Edits to a minibinder against a Dechloromonas OmpA-like protein

The target was an OmpA-like domain-containing protein from Dechloromonas, possibly a single domain of it: MPVLCLLTACAGQPSIAPSAPDKKGKRPAAVQVDEGKPLSEAQVIAAVDDEKSIYFASGQTMVDEPGKQKLQLHAARLKENPKLQVRLVGYTDDRGSSSYNLLIAEQRVDAVFRLLRSYGVPARQLQRYALGGEKNSNNCTSPACLAKMRRVELIDKE

The starting design was a 72-residue minibinder: MKEKLKLAEKLFEAYLQYAKDNGIEVTDGNKKYMFKKLFRIIKQRFGGLSKKDKKKIYKYLKKLYKKYRRQQ

Predicted structure:
């Protein structure tokens, strides 16, 4: 099954992070829609994989206690599977400037990265990407939908 | 090169705003941490950075930092 792992540098845009391969068809593609038809907010919310997502309040870059507990479980999984690699992909909601959102996304990814490292995960198993708000491809306005956008996703790569 | 320096400046200003919002003072003691994060974003945006580009961006960020410190 040809899954295109695309890392393309484009002028005027952040570098395209590798997409979430192999699981795209299982999850609704709300956050990766490139067809021009937006999903409803309910579909966007449903498409976010809660078990693979660490959420943040607006403007916050620190991982809360539920997020730390989730990361401890992922750290155990990663340590038990040394060949498994995980991409940490940081997102924001679409509020604020593009540069500020990239910075917030980077801070969130770094927080998750540092916690996984402190839990014993080797750096070689972790890749960091900050996408900000520009790669959340759907119109998301309600508080519930925006809360799903403020996250770091853990995307498995074998 | 002008695009990379523009992004560096915008990110530097964004970091100062982030630091202000979080009660963090950017000082000589933590500026390397800031620069490391800004470079990660810039490298990702442009698909990597040549050694020449890294040097130019670093010099520009140091200039911005010195200006900021004089205003403190």
């Amino acid at each position: 099954m040809p899954v295109l792992c695309l890392l393309t540098a484009c002028a005027g845009q952040p570098s395209i992070a590798p997409s979430a391969p192999d699981k795209k068809g299982k999850r609704p593609a709300a956050v990766q829609v490139d067809e021009g038809k937006p999903l409803s907010e309910a579909q966007v919310i449903a498409a976010v994989d809660d078990e693979k997502s660490i959420y943040f309040a607006s403007g916050q870059t620190m991982v809360d206690e539920p997020g730390k507990q989730k990361l401890q479980l992922h750290a155990a999984r990663l340590k038990e599977n040394p060949k498994l690699q995980v991409r940490l992909v940081g997102y924001t909601d679409d509020r604020g400037s593009s540069s500020y959102n990239l910075l917030i996304a980077e801070q969130r990814v770094d927080a998750v990265f540092r916690l996984l490292r402190s839990y014993g995960v080797p750096a070689r198993q972790l890749q960091r990407y900050a996408l900000g708000g520009e790669k959340n491809s759907n119109n998301c306005t309600s508080p519930a939908c925006l809360a799903k956008m403020r996250r770091v996703e853990l995307i498995d790569k074998e | 090169m002008k695009e990379k320096l523009k992004l560096a400046e915008k990110l530097f200003e964004a970091y100062l705003q982030y630091a202000k919002d979080n009660g963090i003072e950017v000082t000589d003691g933590n500026k390397k941490y800031m620069f490391k994060k800004l470079f990660r974003i810039i490298k990702q945006r442009f698909g990597g950075l040549s050694k020449k580009d890294k040097k130019k961006i670093y010099k520009y960020l140091k200039k911005l930092y010195k200006k900021y410190r004089r205003q403190q």

The binder's first two helices lay against a helical stretch of the target from Ser99 to Asp110, also reaching its strand at Arg128 to Ala130 and its loop residue Thr61. All structures and outcomes here were computed, not measured. Each mutant was built on and compared with the reference, the best design up to that point.

The first mutant had methionine in place of Tyr15, which rested on target Leu103 from helix 1, and tryptophan in place of Leu38, which grazed it from helix 2. It scored far below the reference. Both contacts persisted, but others were lost, including binder Leu11 against target Ser99. The pair may have disturbed the packing between the binder's helices.

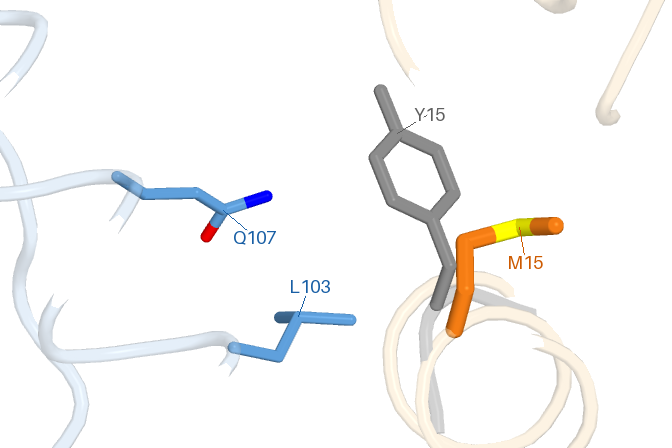
Methionine in place of Tyr15 near target Leu103 and Gln107, with the old side chain gray, the new one orange and target residues blue. In every panel, a dashed line is a polar contact in that particular model; the discussion ignores those that don't recur across predictions.

Threonine in place of Arg45, a helix 2 residue that brushed target Leu102, was predicted to be very damaging. Thr45 made no lasting target contact. So small a loss hardly explains the result, though threonine's branched side chain also suits helices poorly.

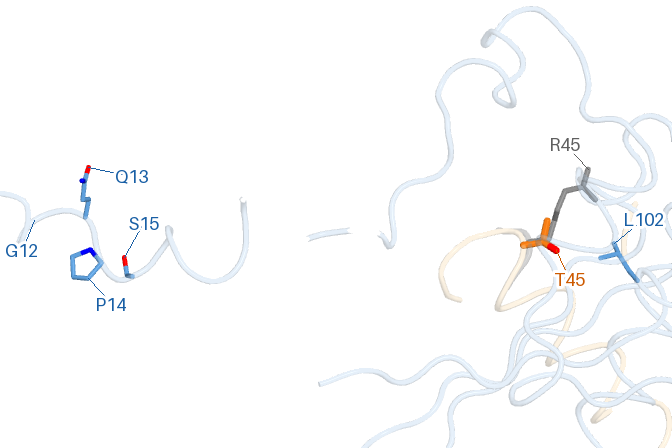
Threonine in place of Arg45, with target Leu102 and Gly12 to Ser15.

Next came glutamate in place of Lys37 and methionine in place of Phe46, both in helix 2. Lys37 had lain against target Glu106, hydrogen-bonded to Gln107 and formed a salt bridge with Asp110, while Phe46 had no stable target contact. Predicted binding was much worse. Glu37 sat near the acidic Glu106 and Asp110, suggesting repulsion, although Met46 may have contributed.

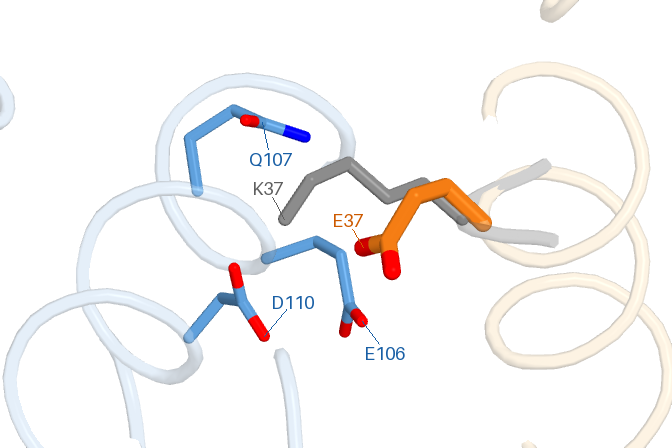
Glutamate in place of Lys37, with target Glu106, Gln107 and Asp110.

In helix 1, isoleucine in place of Leu7, which only skimmed target Ser99, scored below the reference. That contact faded, while binder Lys37 gained a salt bridge with target Glu106. These changes offer no clear explanation.

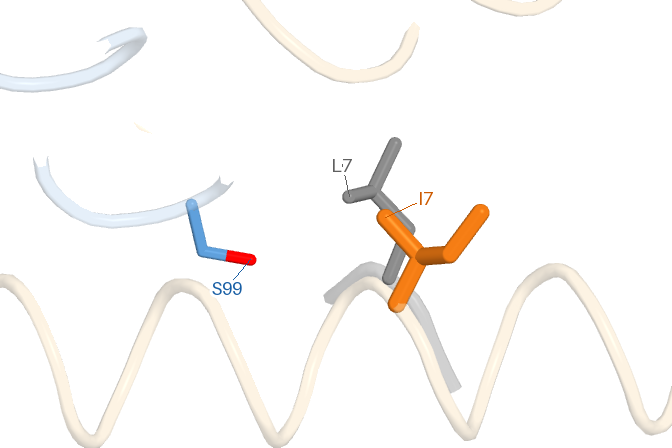
Isoleucine in place of Leu7, with target Ser99.

Another mutant combined isoleucine in place of Ala14 with tryptophan in place of Asp21. From helix 1, Ala14 had nestled against target Tyr100 and Asp21 had hydrogen-bonded to it. The pair was predicted to impair binding severely. The binder could no longer be placed reliably, perhaps because one or both larger side chains crowded Tyr100.

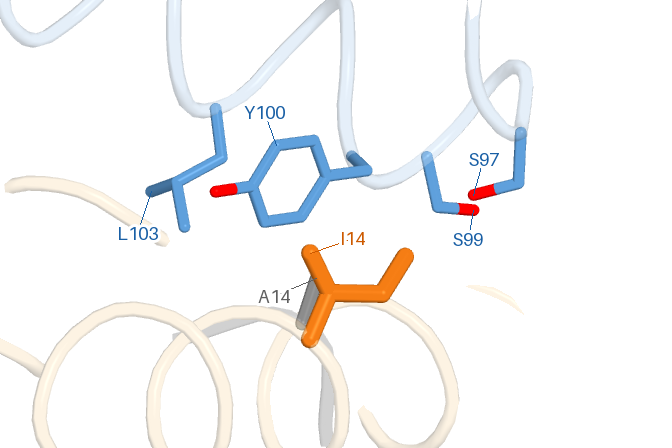
Isoleucine in place of Ala14, overlaid on the reference pose, with target Ser99, Tyr100 and Leu103.

Tyr18, in helix 1, hydrogen-bonded to target Thr61 and Gln107 and lay against Leu103, Ile104 and Gln107. With leucine in place of Tyr18, the design scored far below the reference. Leu18 touched target Tyr100 and Ile104, the hydrogen bonds disappeared, and the binder shifted. Tyrosine's ring and hydroxyl probably anchored it together.

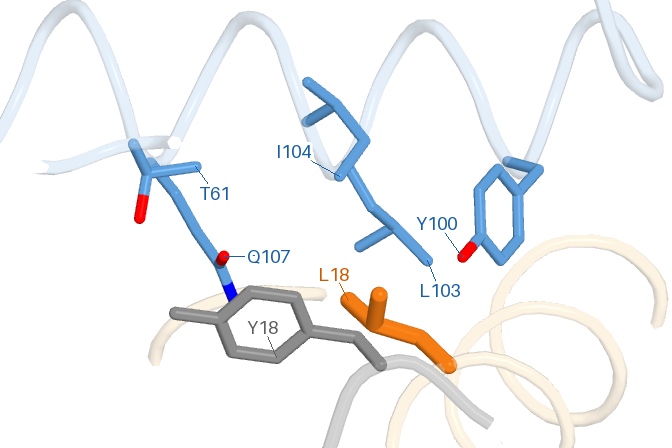
Leucine in place of Tyr18, with target Thr61, Tyr100, Leu103, Ile104 and Gln107.

Histidine in place of the same Tyr18 was predicted to bind worse than the reference. His18 likewise met target Tyr100 and Ile104 without either hydrogen bond. Although aromatic and polar, it was probably too short to reach tyrosine's partners.

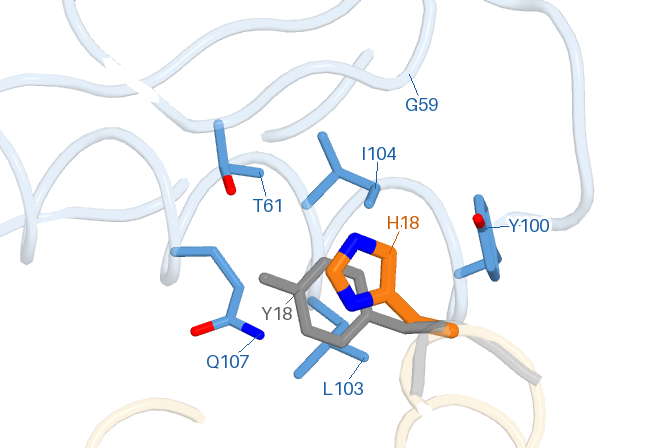
Histidine in place of Tyr18, with target Thr61, Tyr100, Ile104 and Gln107.

Glutamate in place of Tyr33, which hydrogen-bonded to target Asp110 from helix 2, was predicted to be advantageous, and this mutant became the reference. Glu33 formed a salt bridge with target Arg114, which may have outweighed the cost of sitting near the like-charged Asp110.

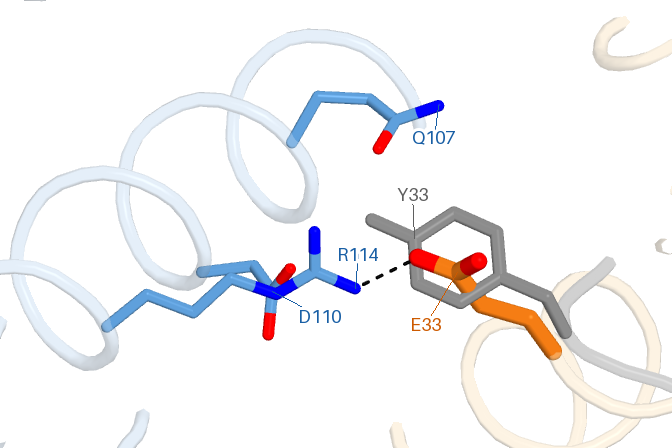
Glutamate in place of Tyr33, with target Gln107, Asp110 and Arg114.

Arg40, in helix 2, formed a salt bridge with target Glu106 and leaned on Arg128 despite their shared charge. Glycine in place of Arg40 was predicted to be very harmful. No dependable binding position emerged, plausibly because both the charge pairing and the long side chain's packing were gone.

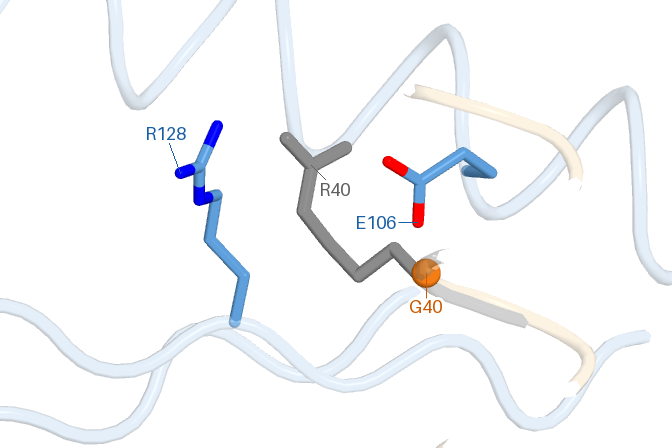
Glycine in place of Arg40, overlaid on the reference pose, with target Glu106 and Arg128.

Serine in place of Asp21 was paired with glutamine in place of Arg45. In the current reference, Asp21 only grazed target Tyr100, and Arg45 brushed Leu102 and Glu134. The pair was predicted to be tolerated, with no clear gain, and was not kept. Ser21 lost touch with the target while Gln45 settled against Leu102, so the effects may have been small or offsetting.

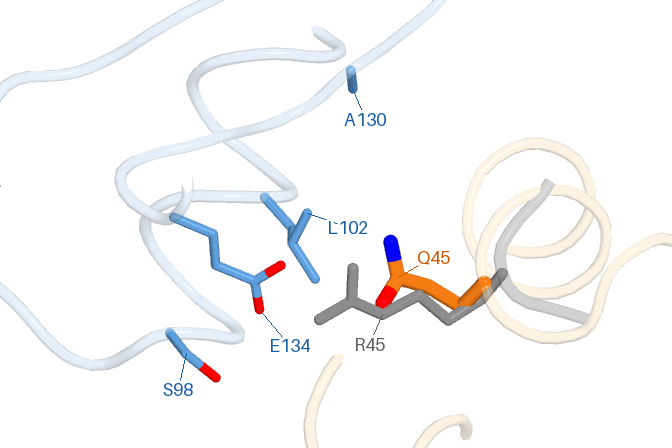
Glutamine in place of Arg45, with target Ser98, Leu102, Ala130 and Glu134.

Glutamate in place of Asp21, the residue grazing target Tyr100, scored about level with the reference, which stayed unchanged. Glu21 hydrogen-bonded to Tyr100, but such a bond at the interface's edge probably adds little over bonding to water.

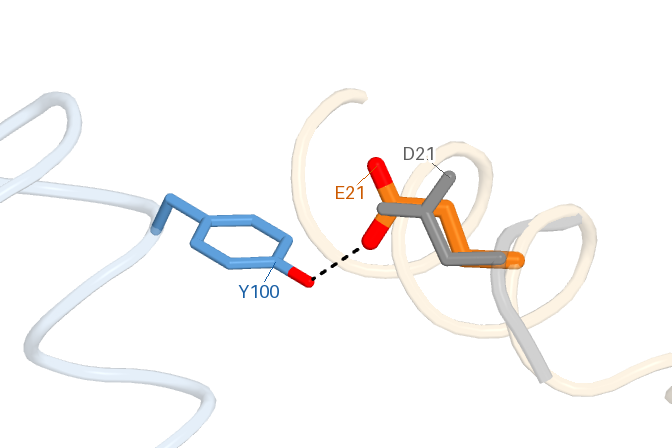
Glutamate in place of Asp21, with target Tyr100.

A further mutant carried alanine in place of Leu7 and phenylalanine in place of Leu38, residues in light contact with target Ser99 and Leu103, respectively. It was predicted to bind much worse. Ala7 lost its contact, and Phe38 still only skimmed Leu103. With so little altered at the interface, the cause may have lain in the binder's own packing.

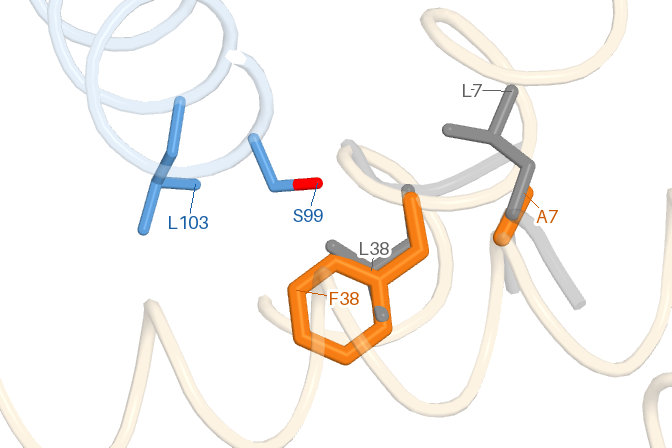
Phenylalanine in place of Leu38 and alanine in place of Leu7, with target Ser99 and Leu103.

Leucine in place of Arg45, which brushed target Leu102 and Glu134, was predicted to impair binding. Leu45 kept only the faint Leu102 contact, although binder Gln44 gained packing against target Ala130. Taken with the threonine and glutamine mutants, this hinted that position 45 suits a long polar side chain.

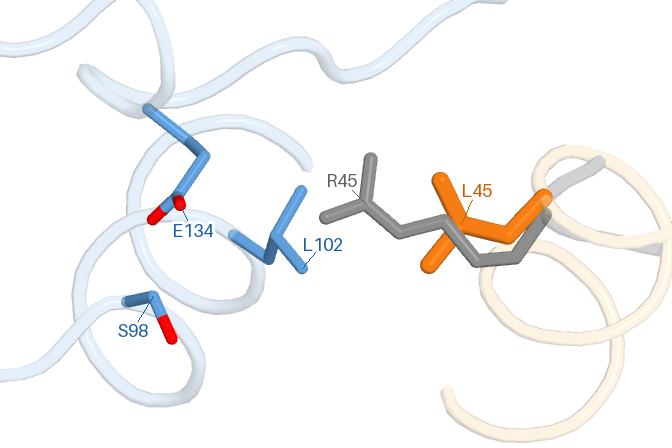
Leucine in place of Arg45, with target Ser98, Leu102 and Glu134.

With aspartate in place of Arg40, the partner of target Glu106 and neighbor of Arg128, the design scored far below the reference. As with glycine, its placement was uncertain. Losing arginine's reach and positive charge could explain both results, and aspartate may also have repelled Glu106.

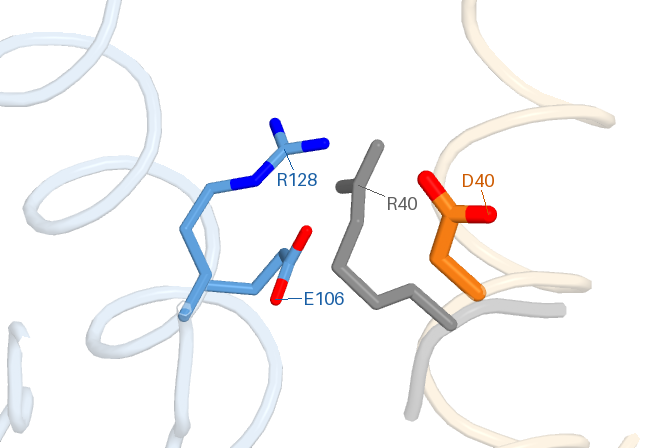
Aspartate in place of Arg40, overlaid on the reference pose, with target Glu106 and Arg128.

Isoleucine in place of Ala14, now tucked against target Ser99 and Tyr100, was then tried alone. It was predicted to be very damaging, again leaving no reliable placement. This edit thus sufficed without Trp21, probably because the space was too tight for a branched side chain.

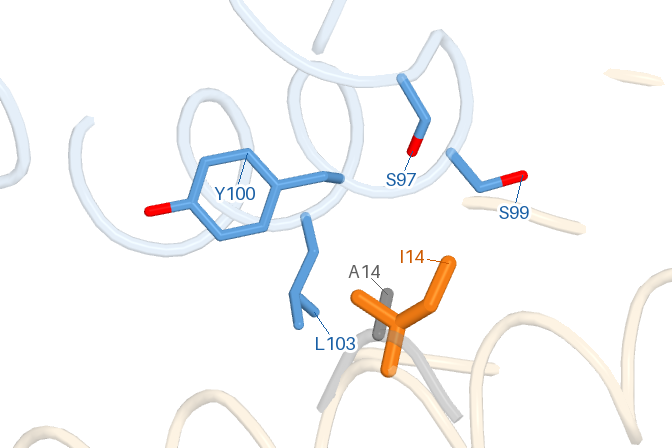
Isoleucine in place of Ala14, with target Ser97, Ser99, Tyr100 and Leu103.

In helix 2, histidine in place of Lys37 was combined with asparagine in place of Gln44. Lys37 had contacted target Glu106, Gln107 and Asp110, bridging to the last while lying near the like-charged Arg114. Gln44 had rested on target Tyr129 and hydrogen-bonded to the Ala130 backbone. The mutant scored above the reference and replaced it. His37 hydrogen-bonded to Glu106 and stayed against Asp110, while Asn44 kept Tyr129 and bonded to the Arg128 backbone instead. Less repulsion from Arg114 or a closer fit to the strand may have helped, but neither edit was tested alone.

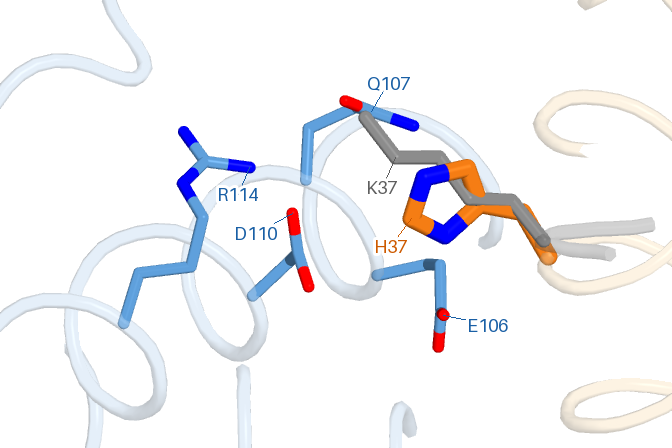
Histidine in place of Lys37, with target Glu106, Gln107, Asp110 and Arg114.

The best design overall carried Glu33, His37 and Asn44 and scored far above the start. Its modelled interface was confident, although the bridge from Glu33 to target Arg114 was no longer evident.

Its sequence was: MKEKLKLAEKLFEAYLQYAKDNGIEVTDGNKKEMFKHLFRIIKNRFGGLSKKDKKKIYKYLKKLYKKYRRQQ

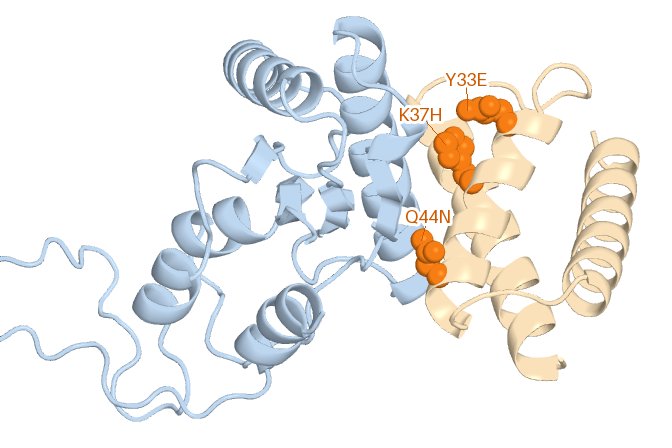
The final complex, with the target pale blue, the binder pale orange and side chains that differ from the start as orange spheres.

For this target, the predictions favor a small residue at binder position 14 against target Ser99 and Tyr100, tyrosine at 18 reaching Thr61 across Leu103 and Ile104, and arginine at 40 paired with Glu106. They also favor glutamate at 33, and histidine at 37 together with asparagine at 44, offering hydrogen bonds to the target's Glu106 and strand backbone. Binder Leu11, Tyr15 and Ile41 covered target Leu102 and Leu103, though none was varied alone, and position 21 accepted modest polar substitutions. The predictions argue against bulk at 14, shorter side chains at 18 or 40, isoleucine at 7, and threonine or leucine at 45. Less certainly, since these edits came only in pairs, they disfavor an acid at 37 and an aromatic ring at 38.